The target is a PIG-L family deacetylase, or possibly a single domain of one. The site of interest lies along an arginine-rich helix and extends onto the neighboring loops and strands.

Target sequence: MPARKLFSGPDDRRIKRALCIVAHPDDIEFYCGGTVLKMTSRGVMVDFVLATSGDKGARDVSKSRAKVARIREREQEAAAYVMGVKRVAFLRHPDAELVEDLELREELVREIRASKPDVLLTFDPNVSYRYHPDHRVVGRVALDAAWPCARDPLTYPKAGAAHETKEAWCFAGLQPTLEVDVGDVLEAKIEARLAHASQTASPTGLRRRWRFSARVERFHQVDLR

The starting design is a 63-residue minibinder with three helices: SEEELEKKIREHFYYADQIQGLNVDFDDFDDFYNTIMKYIYSKVGLSKEEFKKVLKKIFKKMD

The two are predicted to dock like this:
């Protein structure tokens, strides 16, 4: 079944708030940066939550993991500024060591209840092979945190007031059902990606690649109502 | 047509780049050409010379 196209004209899906939950700095720009830009340009409040600060992502292996994390957090905040996002939270778990556990679930429930999103953007956890383990963990835990956990006032009652997220848009999966043409915001999407200077070997080469490849963003929609 | 071929190249590359994570930047035409030849050419019924001409036109549009 062909993917449903979103934001092709005036969009009245009544989205007021969205939350991106991802694993590492630059995940958002890569998978849904254009969608975020289209949301914020329409007055949607978008928050970011990152499970790690990408502390194993050094191009220069002489840098400590703590220093890498600080650099990448600053870069993510700069990218968020380009995209019109004011709220960025870092949970600071070690990169590549995320565990699918109740501690992470409670953290994500707390973030969902604080953000009160209509739409959750996160990883599709249902990719069986050659999938980053942190992406699989984040996608699984975020979806469970959104439904049923965050809406049940008896589940993690100290993590804030219950909240009912309406839907999730899961990127990086093999069965997309939603499509967003981001061509009209592509240059801003590229600018946001280029804020991650430590992750950019060739700004010119990346700009060319994304002009070729990054004009459409695709998601598997999950109804959480 | 060249338009149809360009669309096919973009769609195949989307899978490789966005889903599989290629992490290859296009600093110049050779980077682009070598990447597309590696992942796409086997699916194309053109000579290498004809295909390269098409890829040069596509690359020019990326600027």
């Amino acid at each position: 079944m062909p993917a449903r196209k979103l934001f092709s004209g005036p969009d009245d899906r009544r989205i007021k708030r969205a939350l991106c939950i991802v694993a590492h700095p630059d995940d958002i720009e890569f998978y849904c940066g254009g969608t975020v830009l289209k949301m914020t340009s329409r007055g949607v409040m978008v928050d970011f939550v990152l499970a790690t600060s990408g502390d194993k992502g050094a191009r220069d292996v002489s840098k400590s993991r703590a220093k890498v994390a600080r650099i990448r957090e600053r870069e993510q905040e700069a990218a968020a500024y380009v995209m019109g996002v004011k709220r960025v939270a870092f949970l600071r778990h070690p990169d590549a060591e995320l565990v699918e556990d109740l501690e992470l679930r409670e953290e994500l429930v707390r973030e969902i209840r604080a953000s009160k999103p209509d739409v959750l953007l996160t990883f599709d956890p249902n990719v069986s092979y050659r999938y980053h383990p942190d992406h699989r963990v984040v996608g699984r835990v975020a979806l469970d945190a959104a439904w049923p956990c965050a809406r049940d006032p008896l589940t993690y009652p100290k993590a804030g007031a219950a909240h009912e997220t309406k839907e999730a848009w899961c990127f990086a999966g093999l069965q997309p059902t939603l499509e967003v043409d981001v061509g009209d915001v592509l240059e801003a999407k590229i600018e946001a990606r280029l804020a991650h200077a430590s992750q950019t070997a060739s700004p010119t080469g990346l700009r060319r690649r994304w002009r070729f490849s990054a004009r459409v963003e695709r998601f598997h929609q999950v109804d959480l109502r | 047509s060249e338009e149809e071929l360009e669309k096919k190249i973009r769609e195949h590359f989307y899978y490789a780049d966005q889903i599989q994570g290629l992490n290859v930047d296009f600093d110049d035409f050779d980077d682009f050409y070598n990447t597309i030849m590696k992942y796409i050419y086997s699916k194309v019924g053109l000579s290498k010379e004809e295909f390269k001409k098409v890829l040069k036109k596509i690359f020019k549009k990326m600027d």

All the structures and binding effects described here are computed predictions, and none has been measured in an experiment.

In the starting model, Phe212 on the target helix is surrounded by the binder's Ile9, Arg10, Phe13, Phe26, Phe32, Ile36, Ile58 and Met62. A binder loop that includes Val24 through Asp27 runs past the target's Ser202, Gly205, Arg208 and Arg209, while the binder's first helix reaches toward the target's Phe30 and Arg218. Each variant is made from, and compared with, the best design so far, called the template.

The first variant changes the binder's phenylalanine 26 to aspartate, and it underperforms the starting design in silico by a wide margin. Phe26 sits in the binder loop, where its backbone hydrogen-bonds to that of the target's Gly205 and its ring rests against the target's Arg208, Arg209 and Phe212. With aspartate, the binder cannot be placed reliably. An acid may look like a natural partner for arginines, but their side chains also have long hydrocarbon stems, which together with Phe212 probably call for a broad nonpolar partner.

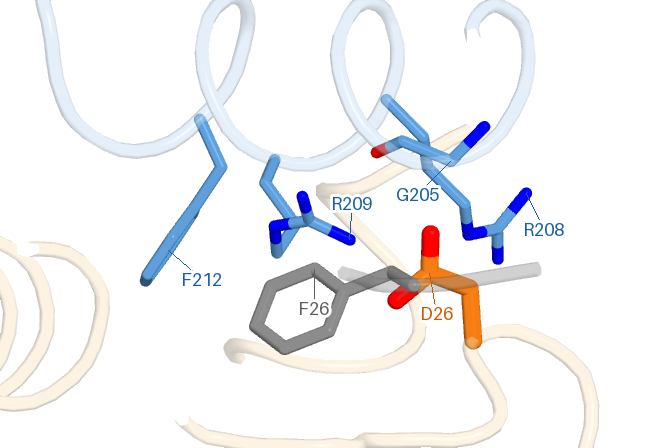
Phenylalanine 26 to aspartate, with the old side chain in gray, the new one in orange, and the target's Gly205, Arg208, Arg209 and Phe212 in blue. These views use one predicted model apiece and draw its polar contacts as dashes; the discussion ignores those that don't recur across predictions.

Mutating phenylalanine 59 to tryptophan, in the binder's third helix, is predicted to be harmless but brings no clear gain. Either ring lies against the target's Arg208, so the larger one seems to do the same job. Elsewhere, the binder's Arg10 gains a hydrogen bond to the backbone of the target's Arg211, while the binder's Tyr14 loses touch with the target's Arg218. The starting design remains the template.

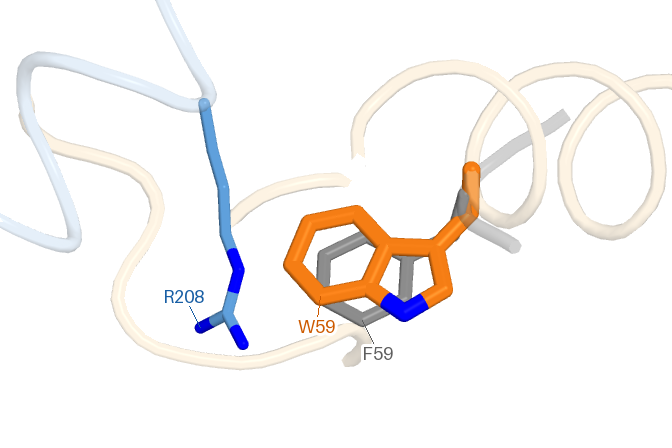
Phenylalanine 59 to tryptophan, beside the target's Arg208.

The next variant combines phenylalanine 13 to tyrosine, glutamine 20 to phenylalanine and phenylalanine 59 to tryptophan, and it strongly outperforms the template in silico. In the first helix, Tyr13 keeps the old contacts with the target's Phe212 and Ser213, and Phe20 settles against the target's Arg130, which glutamine only grazed. Trp59 still meets the target's Arg208, and the binder's Asp17 gives up its salt bridge to the target's Arg209.

Aromatic rings pair well with the flat, charged end of arginine, so position 20 is a plausible source of the gain. However, only the tryptophan has been tried alone, and no single mutation can take the credit. All three are carried into the new template.

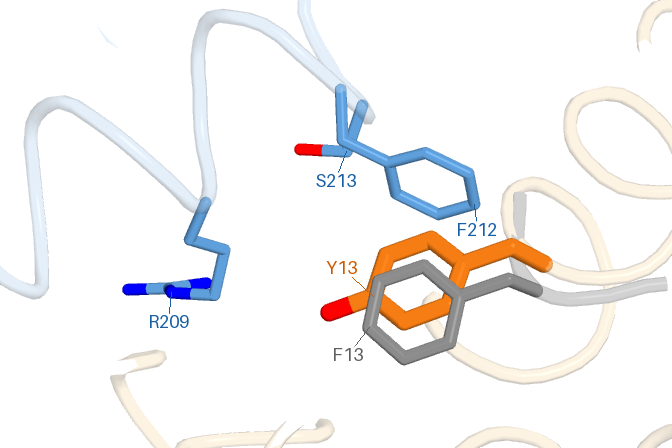
Phenylalanine 13 to tyrosine, with the target's Arg209, Phe212 and Ser213.

Changing isoleucine 9 to leucine, phenylalanine 20 to aspartate and phenylalanine 26 to glutamine together is predicted to be very harmful. In the template, Ile9 and Phe26 both touch the target's Phe212, and Phe20 leans on the target's Arg130. The variant has no dependable docked structure. Losing the ring at position 26 is a reasonable suspect, given the earlier aspartate result, but the three effects cannot be separated.

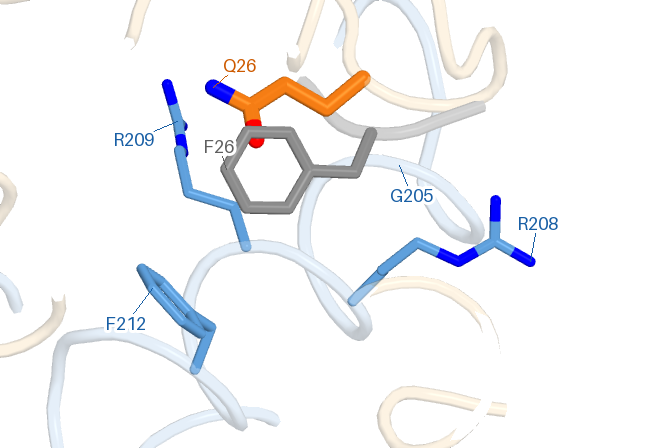
Phenylalanine 26 to glutamine, near the target's Gly205, Arg208, Arg209 and Phe212.

On its own, phenylalanine 26 to isoleucine underperforms badly in silico. The binder again lacks a trustworthy placement, even though the position stays hydrophobic. This suggests that shape matters too: a short, branched side chain probably cannot span the target's Arg208, Arg209 and Phe212 as a flat ring does. The template keeps Phe26.

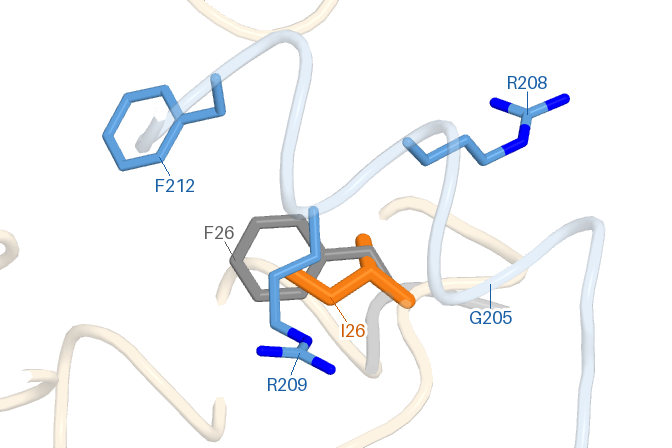
Phenylalanine 26 to isoleucine, shown with the target's Gly205, Arg208, Arg209 and Phe212.

A variant carrying glutamine 18 to tyrosine, leucine 22 to glutamate and methionine 62 to tyrosine falls far below the template in silico. Beforehand, Gln18 in the first helix only skims the target's Tyr31 and the loop from Ala172 to Leu174, and Leu22 in the binder loop just brushes the target's Arg209. Met62, in the third helix, is more firmly engaged with the target's Arg208 and Phe212. The bulky tyrosines might crowd the interface, but the predicted complex is too uncertain to show which mutation is responsible, and none is kept.

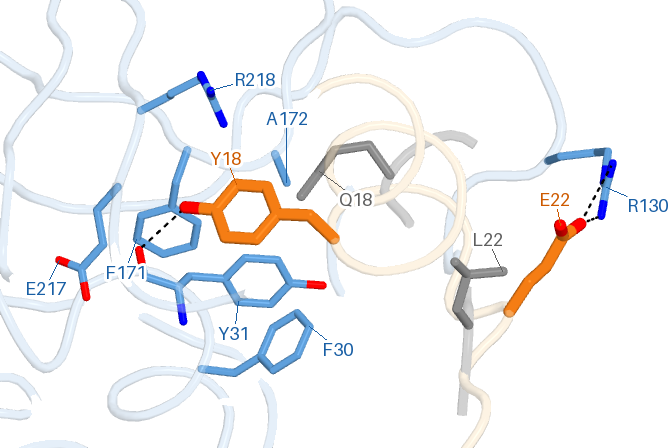
Glutamine 18 to tyrosine and leucine 22 to glutamate, amid target residues including Phe30, Tyr31, Arg130, Ala172 and Arg218.

The single mutation of aspartate 17 to glycine is predicted to do severe harm. In this template, Asp17 makes only glancing contact with the target's Phe30, so its contacts do not explain why the variant has no convincing bound arrangement. One possibility is that glycine, with its very flexible backbone, destabilizes the binder's first helix, which holds several interface residues in place.

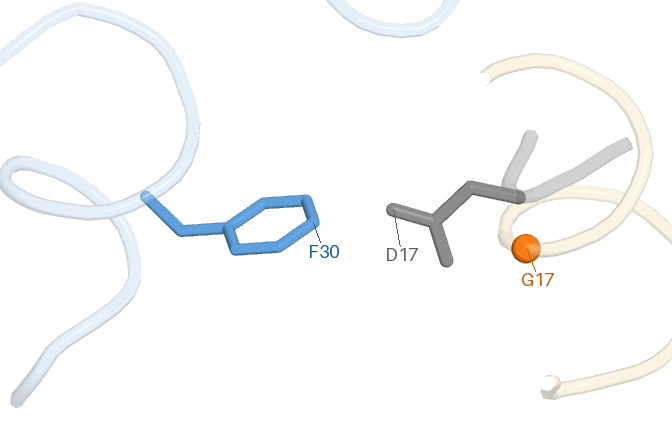
Aspartate 17 to glycine, next to the target's Phe30.

Back in the binder loop, aspartate 27 to tyrosine underperforms heavily in silico. The backbone hydrogen bond to the target's Arg208 survives, but the hydrogen bond to the target's Ser202 gives way to simple packing. A small, charged hydrogen-bond acceptor apparently suits this serine much better than a large ring does, and Asp27 stays.

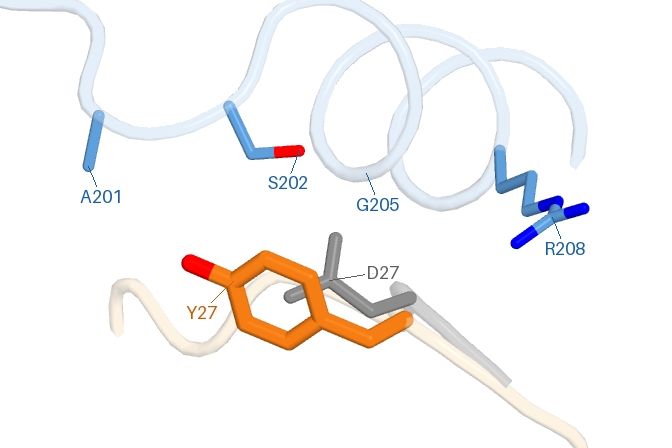
Aspartate 27 to tyrosine, with the target's Ala201, Ser202, Gly205 and Arg208.

Switching methionine 62 to lysine is predicted to be highly harmful. Methionine lies against the target's Arg208 and Phe212, whereas the lysine variant cannot be docked with any certainty. Both side chains are long and flexible, so charge is the likely problem: lysine would bring a positive group close to an arginine and into the nonpolar cluster around Phe212.

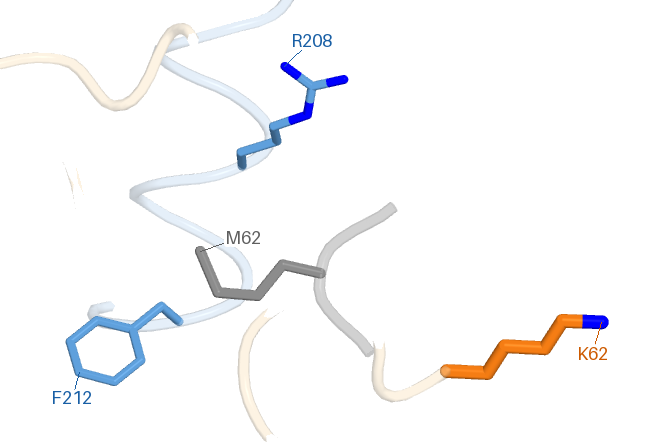
Methionine 62 to lysine, with the variant laid onto the earlier design's pose beside the target's Arg208 and Phe212.

At the binder's C-terminus, aspartate 63 to glutamate comes out as harmless in the predictions, about level with the template. The salt bridge to the target's Arg208 disappears, and a backbone hydrogen bond to the target's Arg211 appears. The two may offset each other, or the end of the chain may simply contribute little. The template retains Asp63.

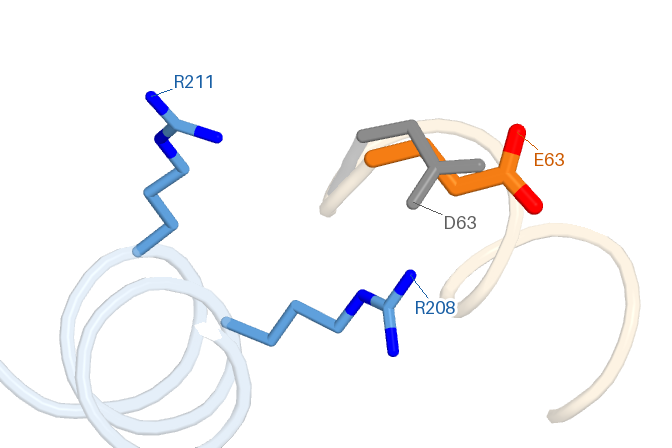
Aspartate 63 to glutamate, alongside the target's Arg208 and Arg211.

The variant with methionine 62 to leucine outperforms the template in silico. Leu62 preserves the contacts with the target's Arg208 and Phe212, and it also engages the target's Arg211 through packing and a backbone hydrogen bond. Farther away, the binder's Gln18 comes to rest on the target's Leu174. Leucine is nonpolar like methionine but less flexible, and it favors helices, so it may seat the end of the third helix more snugly. Leu62 joins the template.

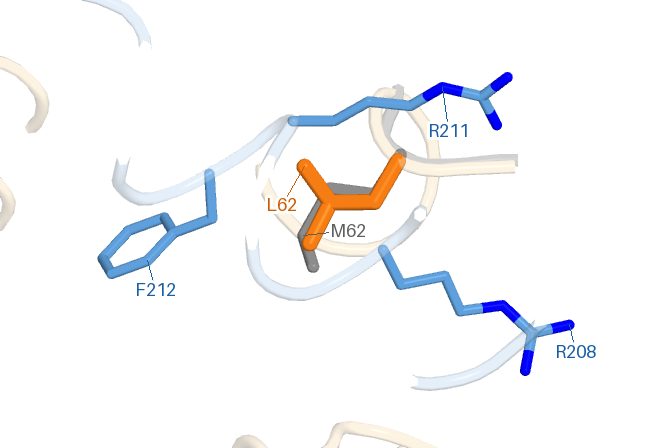
Methionine 62 to leucine, with the target's Arg208, Arg211 and Phe212.

Taken together, phenylalanine 20 to threonine, aspartate 25 to isoleucine and phenylalanine 26 to glutamine are predicted to be very harmful. In the template, Asp25 lies against the target's Gly205 and Leu206 and forms a salt bridge with its Arg209. The variant removes that charge along with the rings at positions 20 and 26, and no reliable complex emerges. The result fits the other replacements of Phe26, although any of the three mutations could contribute.

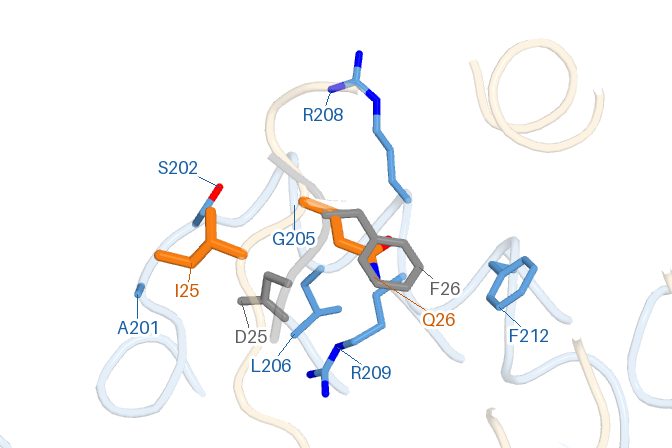
Phenylalanine 26 to glutamine and aspartate 25 to isoleucine, near target residues including Gly205, Leu206, Arg208, Arg209 and Phe212.

Mutating phenylalanine 20 to tyrosine is predicted to be helpful. The local contact does not explain why, since Tyr20 touches the target's Arg130 more lightly than Phe20 does. The gains appear elsewhere on the binder's first helix, where Tyr14 hydrogen-bonds to the backbone of the target's Gly173 and Tyr15 meets the target's Leu174. The added hydroxyl may favor a small shift of the helix toward that target loop. This variant becomes the template.

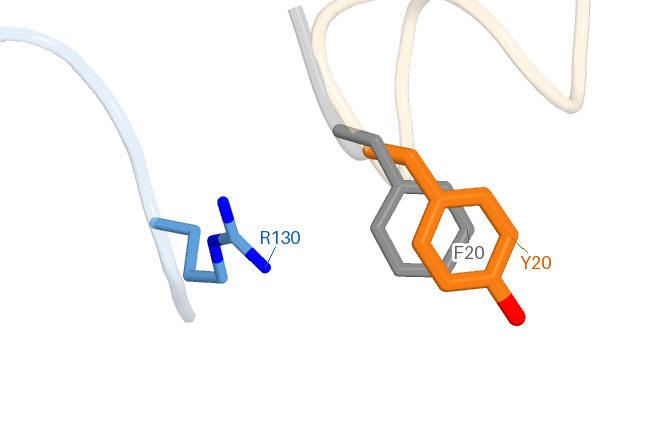
Phenylalanine 20 to tyrosine, beside the target's Arg130.

With glutamine 18 changed to histidine, the design underperforms in silico. Gln18 contacts the target's Leu174, whereas His18 lies against the target's Phe30 and Tyr31. The binder's Tyr14 and Tyr15 also lose their links to the target's Gly173 and Leu174. Histidine finds aromatic neighbors, but these seem a poor exchange for the hold on the target loop, and Gln18 stays.

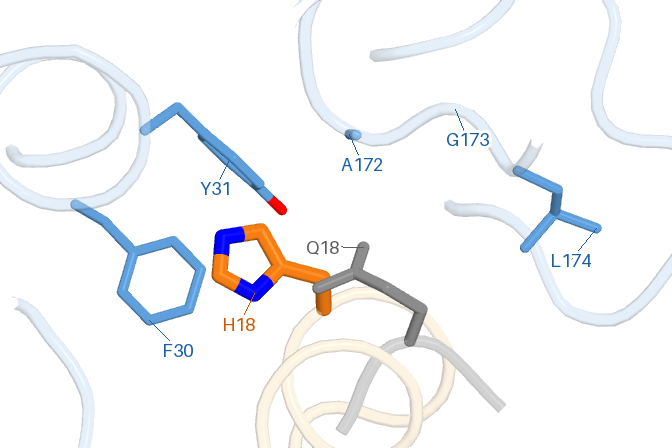
Glutamine 18 to histidine, with the target's Phe30, Tyr31, Ala172, Gly173 and Leu174.

Combining glutamine 18 to histidine, glycine 45 to aspartate and leucine 62 to methionine gives a variant that greatly underperforms the template in silico. His18 again turns to the target's Phe30 and Tyr31, and the same Tyr14 and Tyr15 contacts vanish. Met62 lacks leucine's interactions with the target's Arg211, while position 45, in a binder loop, has no lasting target contact in either form.

There are apparent compensations. The binder's Asp17 regains its salt bridge to the target's Arg209, its Ile19 reaches the target's Ala172 and Leu174, and its Glu11 no longer sits near the like-charged target residue Glu179. These are evidently not enough. The single-mutation results point to both His18 and Met62 as likely costs, though an effect of Asp45 cannot be excluded. The template is unchanged.

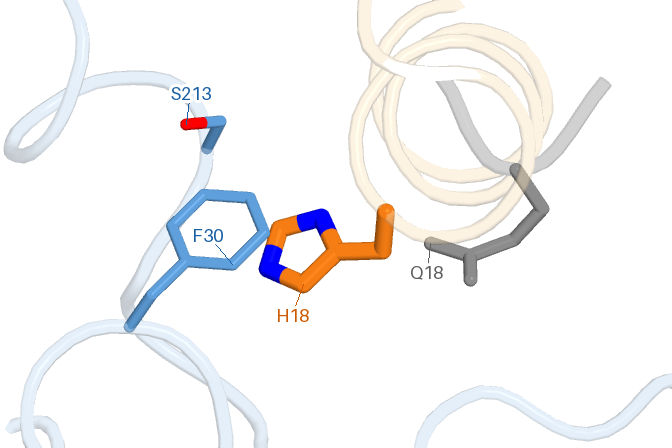
Glutamine 18 to histidine, with the old binder laid onto the new pose near the target's Phe30 and Ser213.

The best design overall carries phenylalanine 13 to tyrosine, glutamine 20 to tyrosine, phenylalanine 59 to tryptophan and methionine 62 to leucine. It far outperforms the starting design in silico, and its interface is predicted with confidence.

Final sequence: SEEELEKKIREHYYYADQIYGLNVDFDDFDDFYNTIMKYIYSKVGLSKEEFKKVLKKIWKKLD

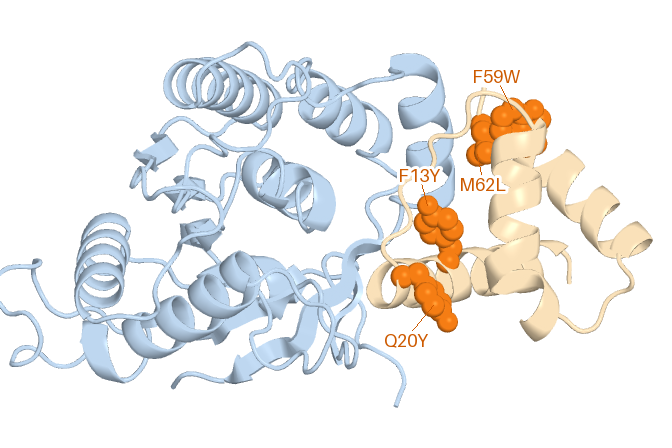
The whole final complex, with the target in pale blue, the binder in pale orange and the side chains that differ from the start as orange spheres.

For this target, the predictions favor a binder that encloses the target's Phe212 and covers the neighboring arginine stems with nonpolar and aromatic side chains. Here the binder's Ile9, Tyr13, Phe26, Phe32, Ile36, Ile58 and Leu62 form that core. Of the residues tried, position 26 accepts only phenylalanine, position 62 does best with leucine, and position 59 takes phenylalanine or tryptophan. Around the core, the favored design has acidic loop residues, with Asp25 facing the target's Arg209 and Asp27 facing its Ser202. On the first helix, tyrosine at 20 and glutamine at 18 go with a closer fit of Tyr14 and Tyr15 to the target's Gly173 and Leu174.

The predictions argue against removing the ring at binder position 26, and against lysine at 62, tyrosine at 27 or histidine at 18. They also disfavor glycine at 17, a helix position that appears to matter despite having little contact with the target.